# Interface mutations in a nanobody designed against lambda protein D

The target was protein D, the head decoration protein of bacteriophage lambda. Its site combined aromatic and aliphatic side chains on β-strands with neighboring loops bearing tyrosines and an acidic residue.

Target sequence: MPDKYIRLAASGGLAETEAIASSAGSGDAGKIVATDGSGKLAANLMPTGIGADTAQIIASEALAAGDLVNVWSSSGQFRVRKADGSTAGKEAHCFVLTAVAANATATCYYEGSNTAVTGLSPGVAYLSPTTAGGSTATAPTAAGQLVQVVGLAVSATCLNFNYGTPVLRS

Starting nanobody: QVQLVESGGGLVQAGGSLRLSCVVSGSVDYRSVLGWYRQAPGKQRELVAAIFREHLKIYVDSVKGRFTISKDNAKKTVYLQMNSLKPEDTADYFCNLQKYLNVGDNVWGQGTQVTVSS

This is the structural model for those sequences.
Amino acid sequence: MPDKYIRLAASGGLAETEAIASSAGSGDAGKIVATDGSGKLAANLMPTGIGADTAQIIASEALAAGDLVNVWSSSGQFRVRKADGSTAGKEAHCFVLTAVAANATATCYYEGSNTAVTGLSPGVAYLSPTTAGGSTATAPTAAGQLVQVVGLAVSATCLNFNYGTPVLRS
Amino acid sequence: QVQLVESGGGLVQAGGSLRLSCVVSGSVDYRSVLGWYRQAPGKQRELVAAIFREHLKIYVDSVKGRFTISKDNAKKTVYLQMNSLKPEDTADYFCNLQKYLNVGDNVWGQGTQVTVSS
């Protein structure tokens, strides 16, 4: 439980009040904040646009932690799906750090350190044409595949993601 | 505060081209999403194309390879170049601005009609 503090209640008496670890909106105005279960400030305590460069987008399919993802239009609505170098139009735009169920809201990172990956070969990373949501160290070679640099693998477990322009292999 | 004014719609034969323009007035954050939506009679409004983060472009599958979204920052104008038009592209086309993707505060233009005759 978050720590409590003493405040002057609307009734004029003193009341013990629990600090908040996340915001439920304007009803939490004026409250004292606590760190969350990870010892950090929850993102919803920040004004819109402060923090990591992200978007909140409903996933159109289940996503695994570390997946590279494609923002697309499904039934006229923005959605995210796994990026896929085998398919024109599925170029990588973002990545996710945690697993997301289909139809749940994903936090999509446009740039940054993707630390939810394993088995990378250090060096330039490309969008994988064989593993949806994945990257590969080898530029795709088959006609119809996307060649897209998605960043720099700086270790086996960290892709420094910065998406490049996809080029369709002829 | 922010206002959007579309132009460039009209009647065109199938296989033809049109270029829609959307002039943006007011202050626009670099993280904003500028897009084109369309609504055919009896259908829901759907995203056609969006541009954000300088050069990220998204298209609905039915227009890929035929439509191109672009912007001119000096003129504060977003364009939709529509080539190889088909009768199913007939709709009202609306310019849209979102401050952040899927965050509230949508701004819409008045729309411009595109009619593609067979």
């Amino acid at each position: 439980m978050p720590d409590k503090y003493i405040r002057l209640a609307a009734s004029g008496g003193l009341a013990e009040t629990e600090a908040i670890a996340s915001s439920a909106g304007s009803g939490d105005a004026g409250k004292i904040v606590a760190t969350d279960g990870s010892g950090k400030l929850a993102a919803n305590l920040m004004p819109t646009g402060i923090g990591a460069d992200t978007a909140q987008i409903i996933a159109s399919e289940a996503l695994a932690a570390g997946d590279l993802v494609n923002v697309w239009s499904s039934s006229g609505q923005f959605r995210v799906r796994k990026a896929d170098g085998s398919t024109a139009g599925k170029e990588a735009h973002c990545f996710v750090l945690t697993a997301v169920a289909a139809n749940a809201t994903a936090t999509c990172y446009y740039e940054g350190s993707n630390t939810a990956v394993t088995g990378l070969s250090p060096g330039v990373a490309y969008l994988s044409p064989t593993t949806a949501g994945g990257s590969t160290a080898t530029a795709p070679t088959a006609a119809g595949q996307l060649v897209q640099v998605v960043g720099l693998a700086v270790s086996a477990t960290c892709l420094n993601f910065n998406y490049g322009t996809p080029v369709l292999r002829s | 505060q922010v206002q959007l004014v579309e132009s460039g719609g009209g009647l065109v034969q199938a296989g033809g081209s049109l270029r829609l323009s959307c002039v943006v007035s007011g202050s626009v954050d670099y993280r904003s999403v500028l897009g084109w939506y369309r609504q055919a009679p009896g259908k829901q409004r759907e995203l056609v194309a969006a541009i954000f983060r300088e050069h990220l472009k998204i298209y609905v599958d039915s227009v890929k390879g035929r439509f191109t979204i672009s912007k001119d920052n000096a003129k504060k104008t977003v364009y939709l170049q529509m080539n190889s038009l088909k009768p199913e592209d007939t709709a009202d086309y609306f310019c849209n601005l979102q401050k952040y993707l899927n965050v509230g505060d949508n701004v819409w233009g008045q729309g411009t009609q595109v009619t593609v005759s067979s």

All structures and binding effects were computed rather than measured, and may be mistaken. Numbering is sequential along each chain, not by an antibody scheme. Each round mutated the best nanobody so far, termed the parent.

## Round 1: L56I

L56, in the binder's CDR2, lay against target H93 and Y163. When L56I was introduced, predicted binding improved greatly, and the variant became the parent. I56 kept H93 and exchanged Y163 for Y110, while target S73 passed from binder L47 to I58. Branching nearer the backbone may have seated the loop better.

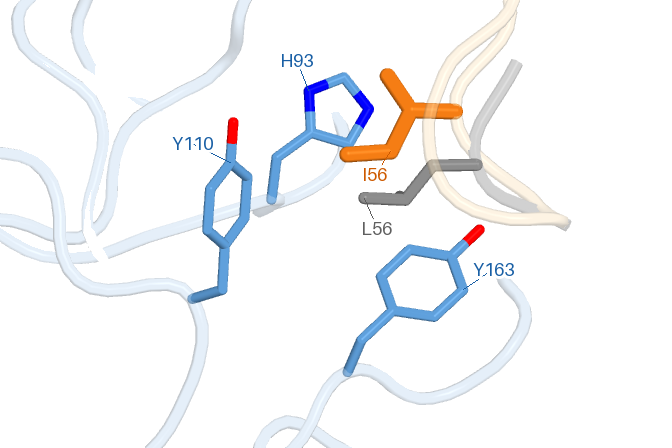
L56I with target H93, Y110 and Y163; the old side chain is gray, the new orange and the target residues blue. The close-ups each come from a single predicted structure, whose polar contacts are dashed; some don't hold up in repeat predictions, and the text doesn't count them.

## Round 2: F52Q

F52 in CDR2 contacted target V71 and Y110. Carrying F52Q, the modeled complex appeared far less stable than the parent, which was kept. No reliable pose emerged. In this background, the loop may have depended on nonpolar packing at position 52.

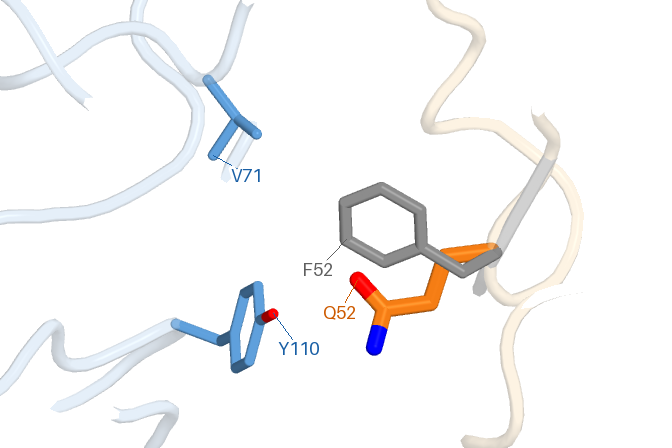
F52Q overlaid on the parent's pose, with target V71 and Y110.

## Round 3: Y59F

Y59 in CDR2 only grazed target S73. Y59F was modeled and appeared to leave binding essentially unaffected, so the parent stayed. F59 made the same marginal contact, suggesting that the hydroxyl contributed little.

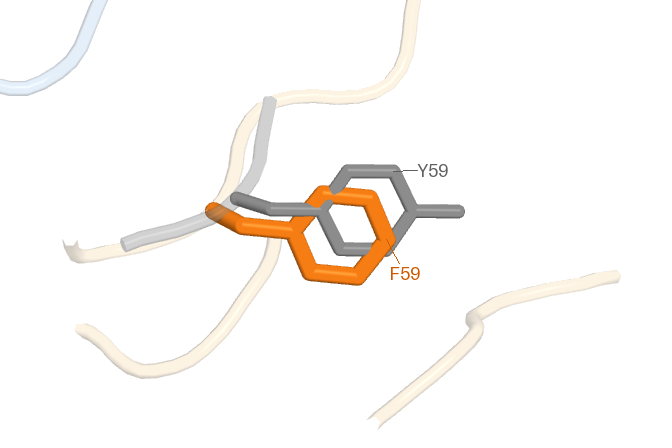
Y59F, with no target residue near enough to draw.

## Round 4: N102I

N102 in CDR3 lightly touched target Q56, I57 and F78. With N102I introduced, predicted binding declined sharply, and the mutation was dropped. I102 held no consistent contact, although binder R31, L47 and Y100 gained contacts elsewhere. The polar amide may have suited the edge of the target strands better than a hydrocarbon.

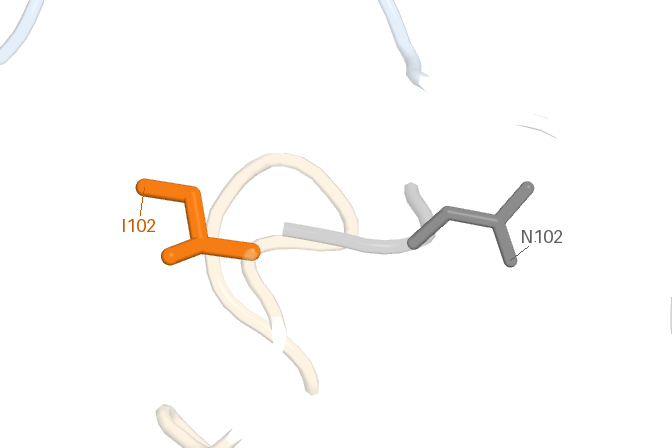
N102I with the parent overlaid on the new pose and no target residue near enough to draw.

## Round 5: A50M/I58L/Q98Y

In CDR2, A50 rested on target F78, and I58 on V71, W72, S73 and F78; Q98 in CDR3 brushed F78. Carrying A50M/I58L/Q98Y, the complex was predicted to be much less stable and was discarded. Its pose was uncertain. Crowding around F78 was plausible, but no single mutation could be blamed.

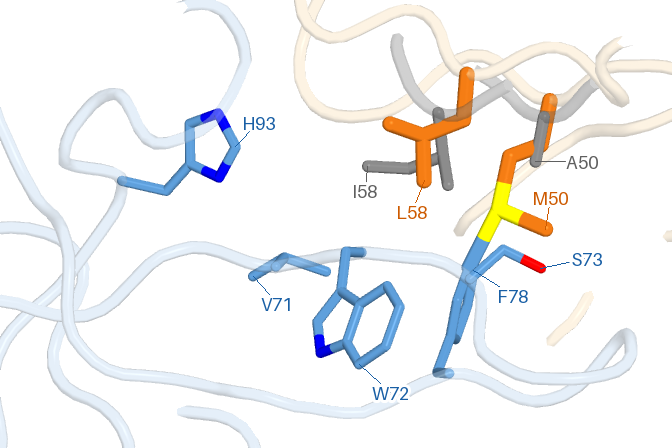
I58L and A50M with target V71, W72, S73, F78 and H93.

## Round 6: D29Y/F52I/H55Y

D29 in CDR1 grazed target T48; in CDR2, F52 contacted target V71 and Y110, and H55 met Y163. In the model, D29Y/F52I/H55Y appeared to enhance binding, and all three were carried forward. Y29 had no lasting contact, I52 retained Y110, and Y55 retained Y163. Binder R31 gained a salt bridge to target D53, which may have helped, although the mutations were not tested separately.

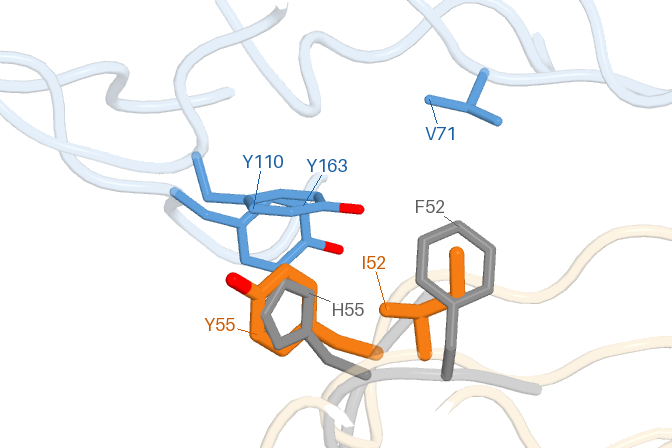
F52I and H55Y with target V71, Y110 and Y163.

## Round 7: L101F

L101 in CDR3 sat against target A55, I57 and F78. When L101F was introduced, computed binding declined, and the parent was retained. F101 touched the same residues, so the contacts did not explain the loss.

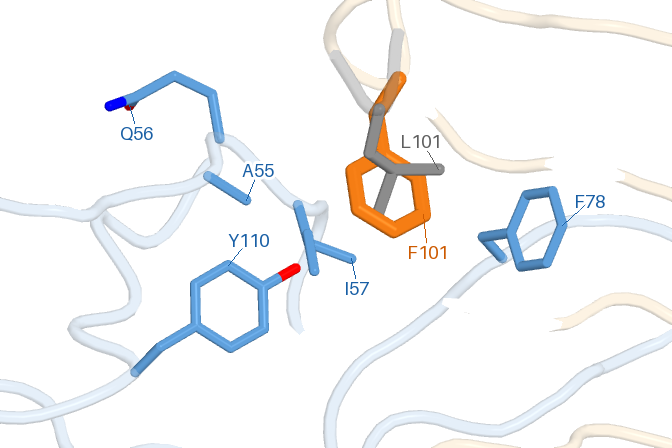
L101F with target A55, Q56, I57, F78 and Y110.

## Round 8: I58W

Binder I58 spanned target V71, W72, S73 and F78. Carrying I58W, the modeled complex appeared far less stable and was set aside. W58 reached only S73, suggesting that the indole was too bulky for the surface isoleucine had fitted.

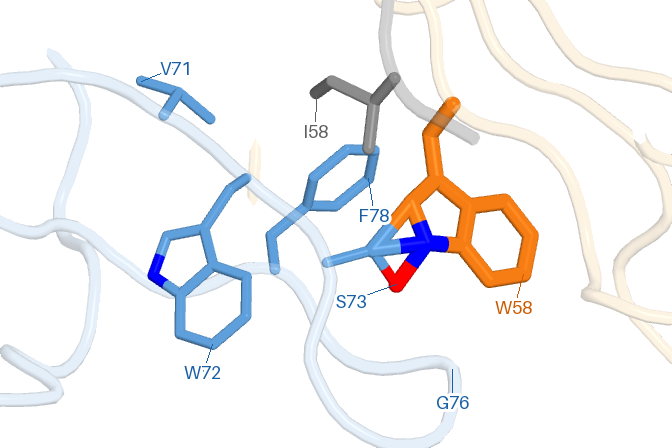
I58W with target V71, W72, S73, G76 and F78.

## Round 9: R53Y/Y55F/N102I

R53 in CDR2 formed salt bridges with target D53 and E111 and leaned on Y110. Binder Y55 contacted target Y163, and binder N102 hydrogen-bonded to the backbone of target Q56. As modeled, R53Y/Y55F/N102I appeared to impair binding severely and was rejected. No dependable pose was found. Losing the charge probably hurt, though N102I had already been damaging alone.

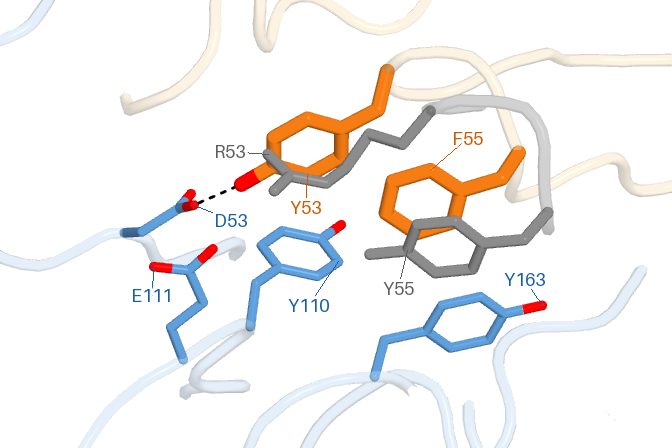
R53Y and Y55F with target D53, Y110, E111 and Y163.

## Round 10: Y30K/I52Q/L101F

Y30 in CDR1 had no regular partner, binder I52 touched target Y110, and binder L101 touched target A55, I57 and F78. When Y30K/I52Q/L101F was introduced, predicted binding improved, giving a new parent. K30 grazed target D53, Q52 both lay against Y110 and hydrogen-bonded to it, and F101 exchanged A55 for target V71. Q52 and F101 had each been unfavorable alone in earlier parents, so their effects apparently depended on the surrounding residues.

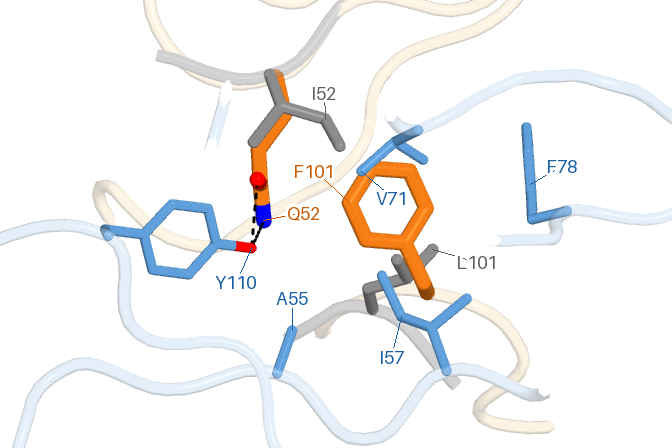
L101F and I52Q with target A55, I57, V71, F78 and Y110.

## Round 11: Y55G/Y59N/Y100F

Binder Y55 rested on target Y163, binder Y59 grazed target S73, and Y100 in CDR3 had no persistent contact. Carrying Y55G/Y59N/Y100F, the computed complex appeared much less stable, leaving the parent in place. The binder could not be placed reliably. Glycine removed the ring that had met Y163, one possible cause.

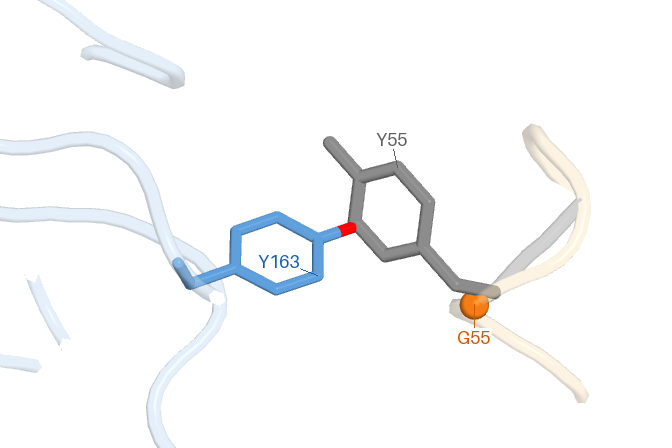
Y55G with target Y163.

## Round 12: I56T/Q98Y/N102I

Binder I56 contacted target H93 and Y110. Binder Q98 brushed target F78, while N102 lay against F78 and hydrogen-bonded to its backbone. I56T/Q98Y/N102I was modeled, appeared to impair binding greatly, and was dropped. The pose was unresolved. N102I may have been enough, though threonine also reduced the nonpolar surface at position 56.

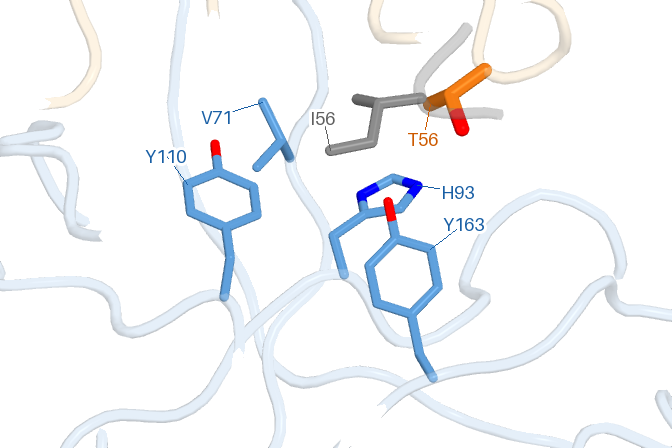
I56T with target V71, H93, Y110 and Y163.

## Round 13: R31Y/Y100V/F101I

R31 in CDR1 hydrogen-bonded to the backbone of target T54. In CDR3, Y100 lacked a stable partner, and F101 covered target I57, V71 and F78. With R31Y/Y100V/F101I introduced, predicted binding fell steeply, and the parent stood.

Y31 contacted target D53 and Y110 and hydrogen-bonded to E111, V100 made only glancing contacts, and I101 lost V71. Binder Y29 and K30 gained contacts, but binder L47 lost F78 and R53 lost both D53 and Y110. Y31 may have displaced R53 from more valuable interactions.

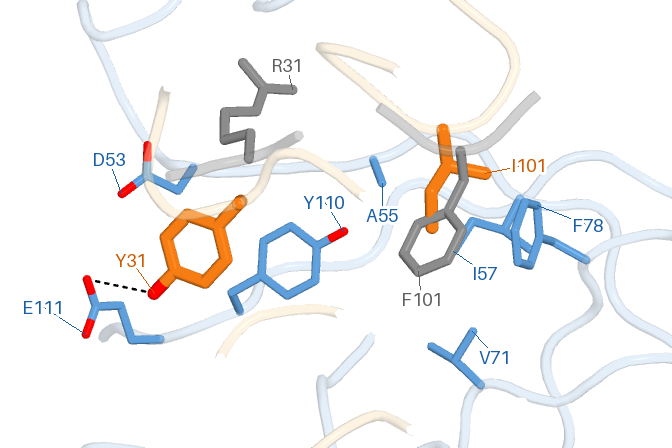
F101I and R31Y with target D53, A55, I57, V71, F78, Y110 and E111.

## Round 14: I56V/Y100L/N102L

Binder I56 touched target H93 and Y110, binder Y100 had no regular contact, and binder N102 engaged target F78. Carrying I56V/Y100L/N102L, the modeled complex appeared far less stable and was not kept. No trustworthy pose resulted. Shortening residue 56 or losing the hydrogen bond from residue 102 could have contributed.

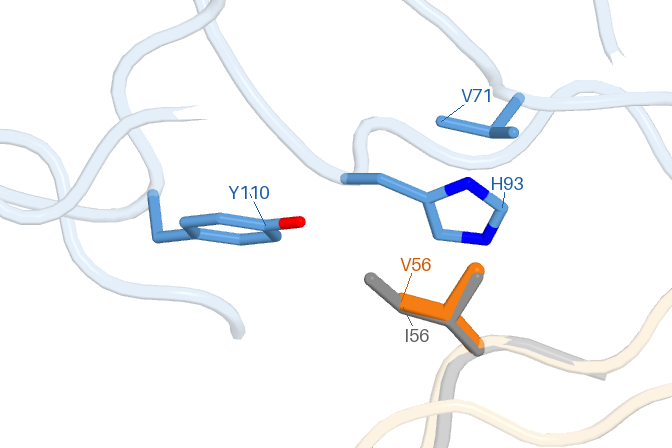
I56V overlaid on the parent's pose, with target V71, H93 and Y110.

## Round 15: Q52Y/R53I/F101K

Binder Q52 and R53 both engaged target Y110, with R53 also pairing with target D53. Binder F101 covered target I57, V71 and F78. In the model, Q52Y/R53I/F101K appeared to impair binding heavily and was discarded. The binding geometry was uncertain. The set removed a salt bridge and brought charge to a nonpolar patch, both probably costly.

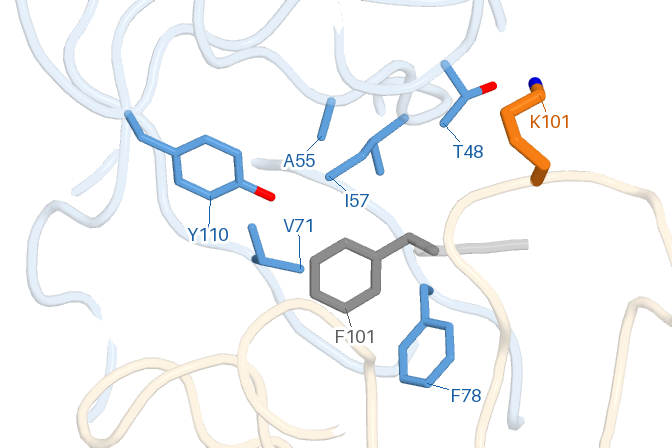
F101K overlaid on the parent's pose, with target T48, A55, I57, V71, F78 and Y110.

## Round 16: Y100G

Y100 in CDR3 made no sustained target contact. When Y100G was introduced, predicted binding improved, and the variant became the parent. G100 had no regular contact either, but binder K30 gained a salt bridge to target D53. Less bulk or a more flexible backbone may have let the loops settle closer.

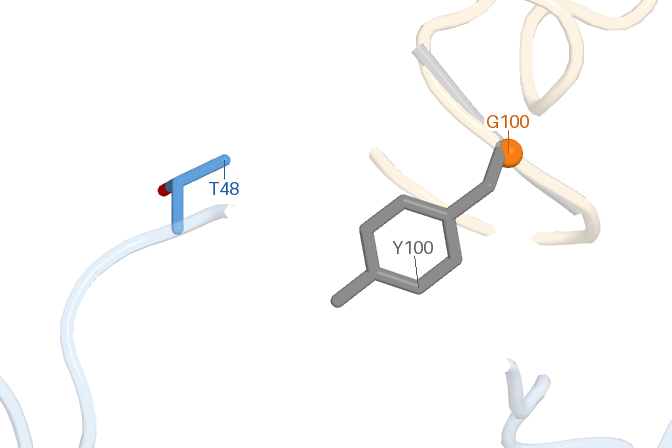
Y100G with target T48.

## Round 17: K30N/R53H/I58M

Binder K30 and R53 both formed salt bridges with target D53, and R53 also touched target Y110. Binder I58 spanned target V71, W72, S73 and F78. Carrying K30N/R53H/I58M, the computed complex appeared less stable than the parent, which was retained.

N30 and H53 lost steady contact, whereas M58 kept the same partners. Binder R31 and L47 gained target Y110 and G76, respectively, and binder K64 no longer sat near the like-charged target R81. The lost salt bridges probably outweighed these gains.

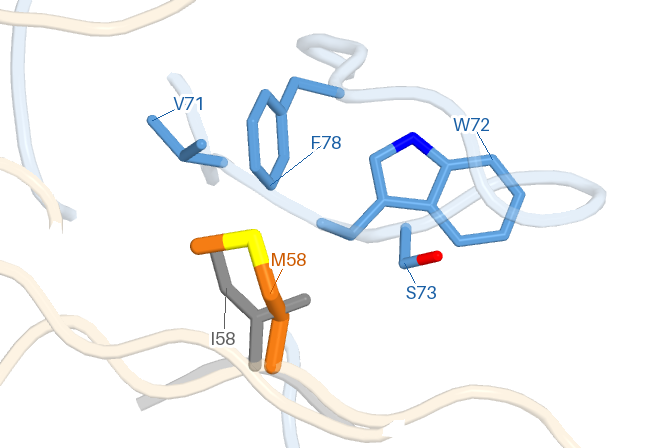
I58M with target V71, W72, S73 and F78.

## Final design: D29Y/Y30K/F52Q/H55Y/L56I/Y100G/L101F

The best design came from round 16. It had a confidently modeled interface and was predicted to bind far better than the starting nanobody.

Final sequence: QVQLVESGGGLVQAGGSLRLSCVVSGSVYKRSVLGWYRQAPGKQRELVAAIQREYIKIYVDSVKGRFTISKDNAKKTVYLQMNSLKPEDTADYFCNLQKGFNVGDNVWGQGTQVTVSS

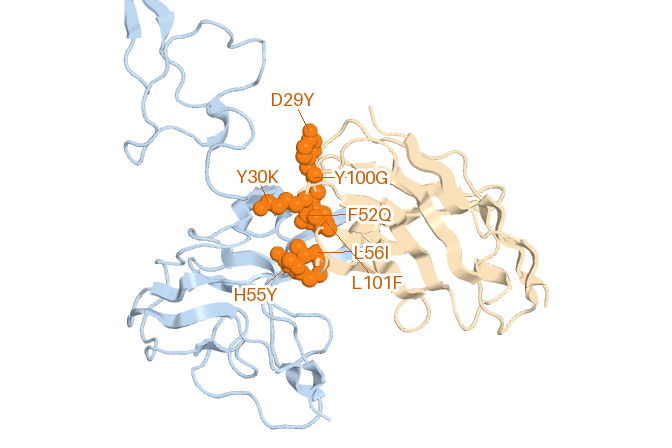
The final complex, with the target pale blue, the binder pale orange and side chains that differ from the start as orange spheres.

The predictions favored nonpolar binder side chains fitted to the target strands: I56 against target H93 and Y110, I58 across V71, W72, S73 and F78, and F101 over I57, V71 and F78. Binder L47 and the small A50 completed the packing around F78. Toward the target loops, they favored positive charges at binder positions 30 and 53 for target D53, and an aromatic ring at 55 for target Y163. Binder Q52, which hydrogen-bonded to Y110, and F101 were favored only when introduced together with K30. In CDR3, glycine was preferred to tyrosine at 100, and asparagine to isoleucine at 102.

The clearest substitutions to avoid were tryptophan at 58 and isoleucine at 102. Combined mutations also argued, less directly, against crowding target F78, shrinking binder residues 55 or 56, removing the charge at 53 or adding one at 101.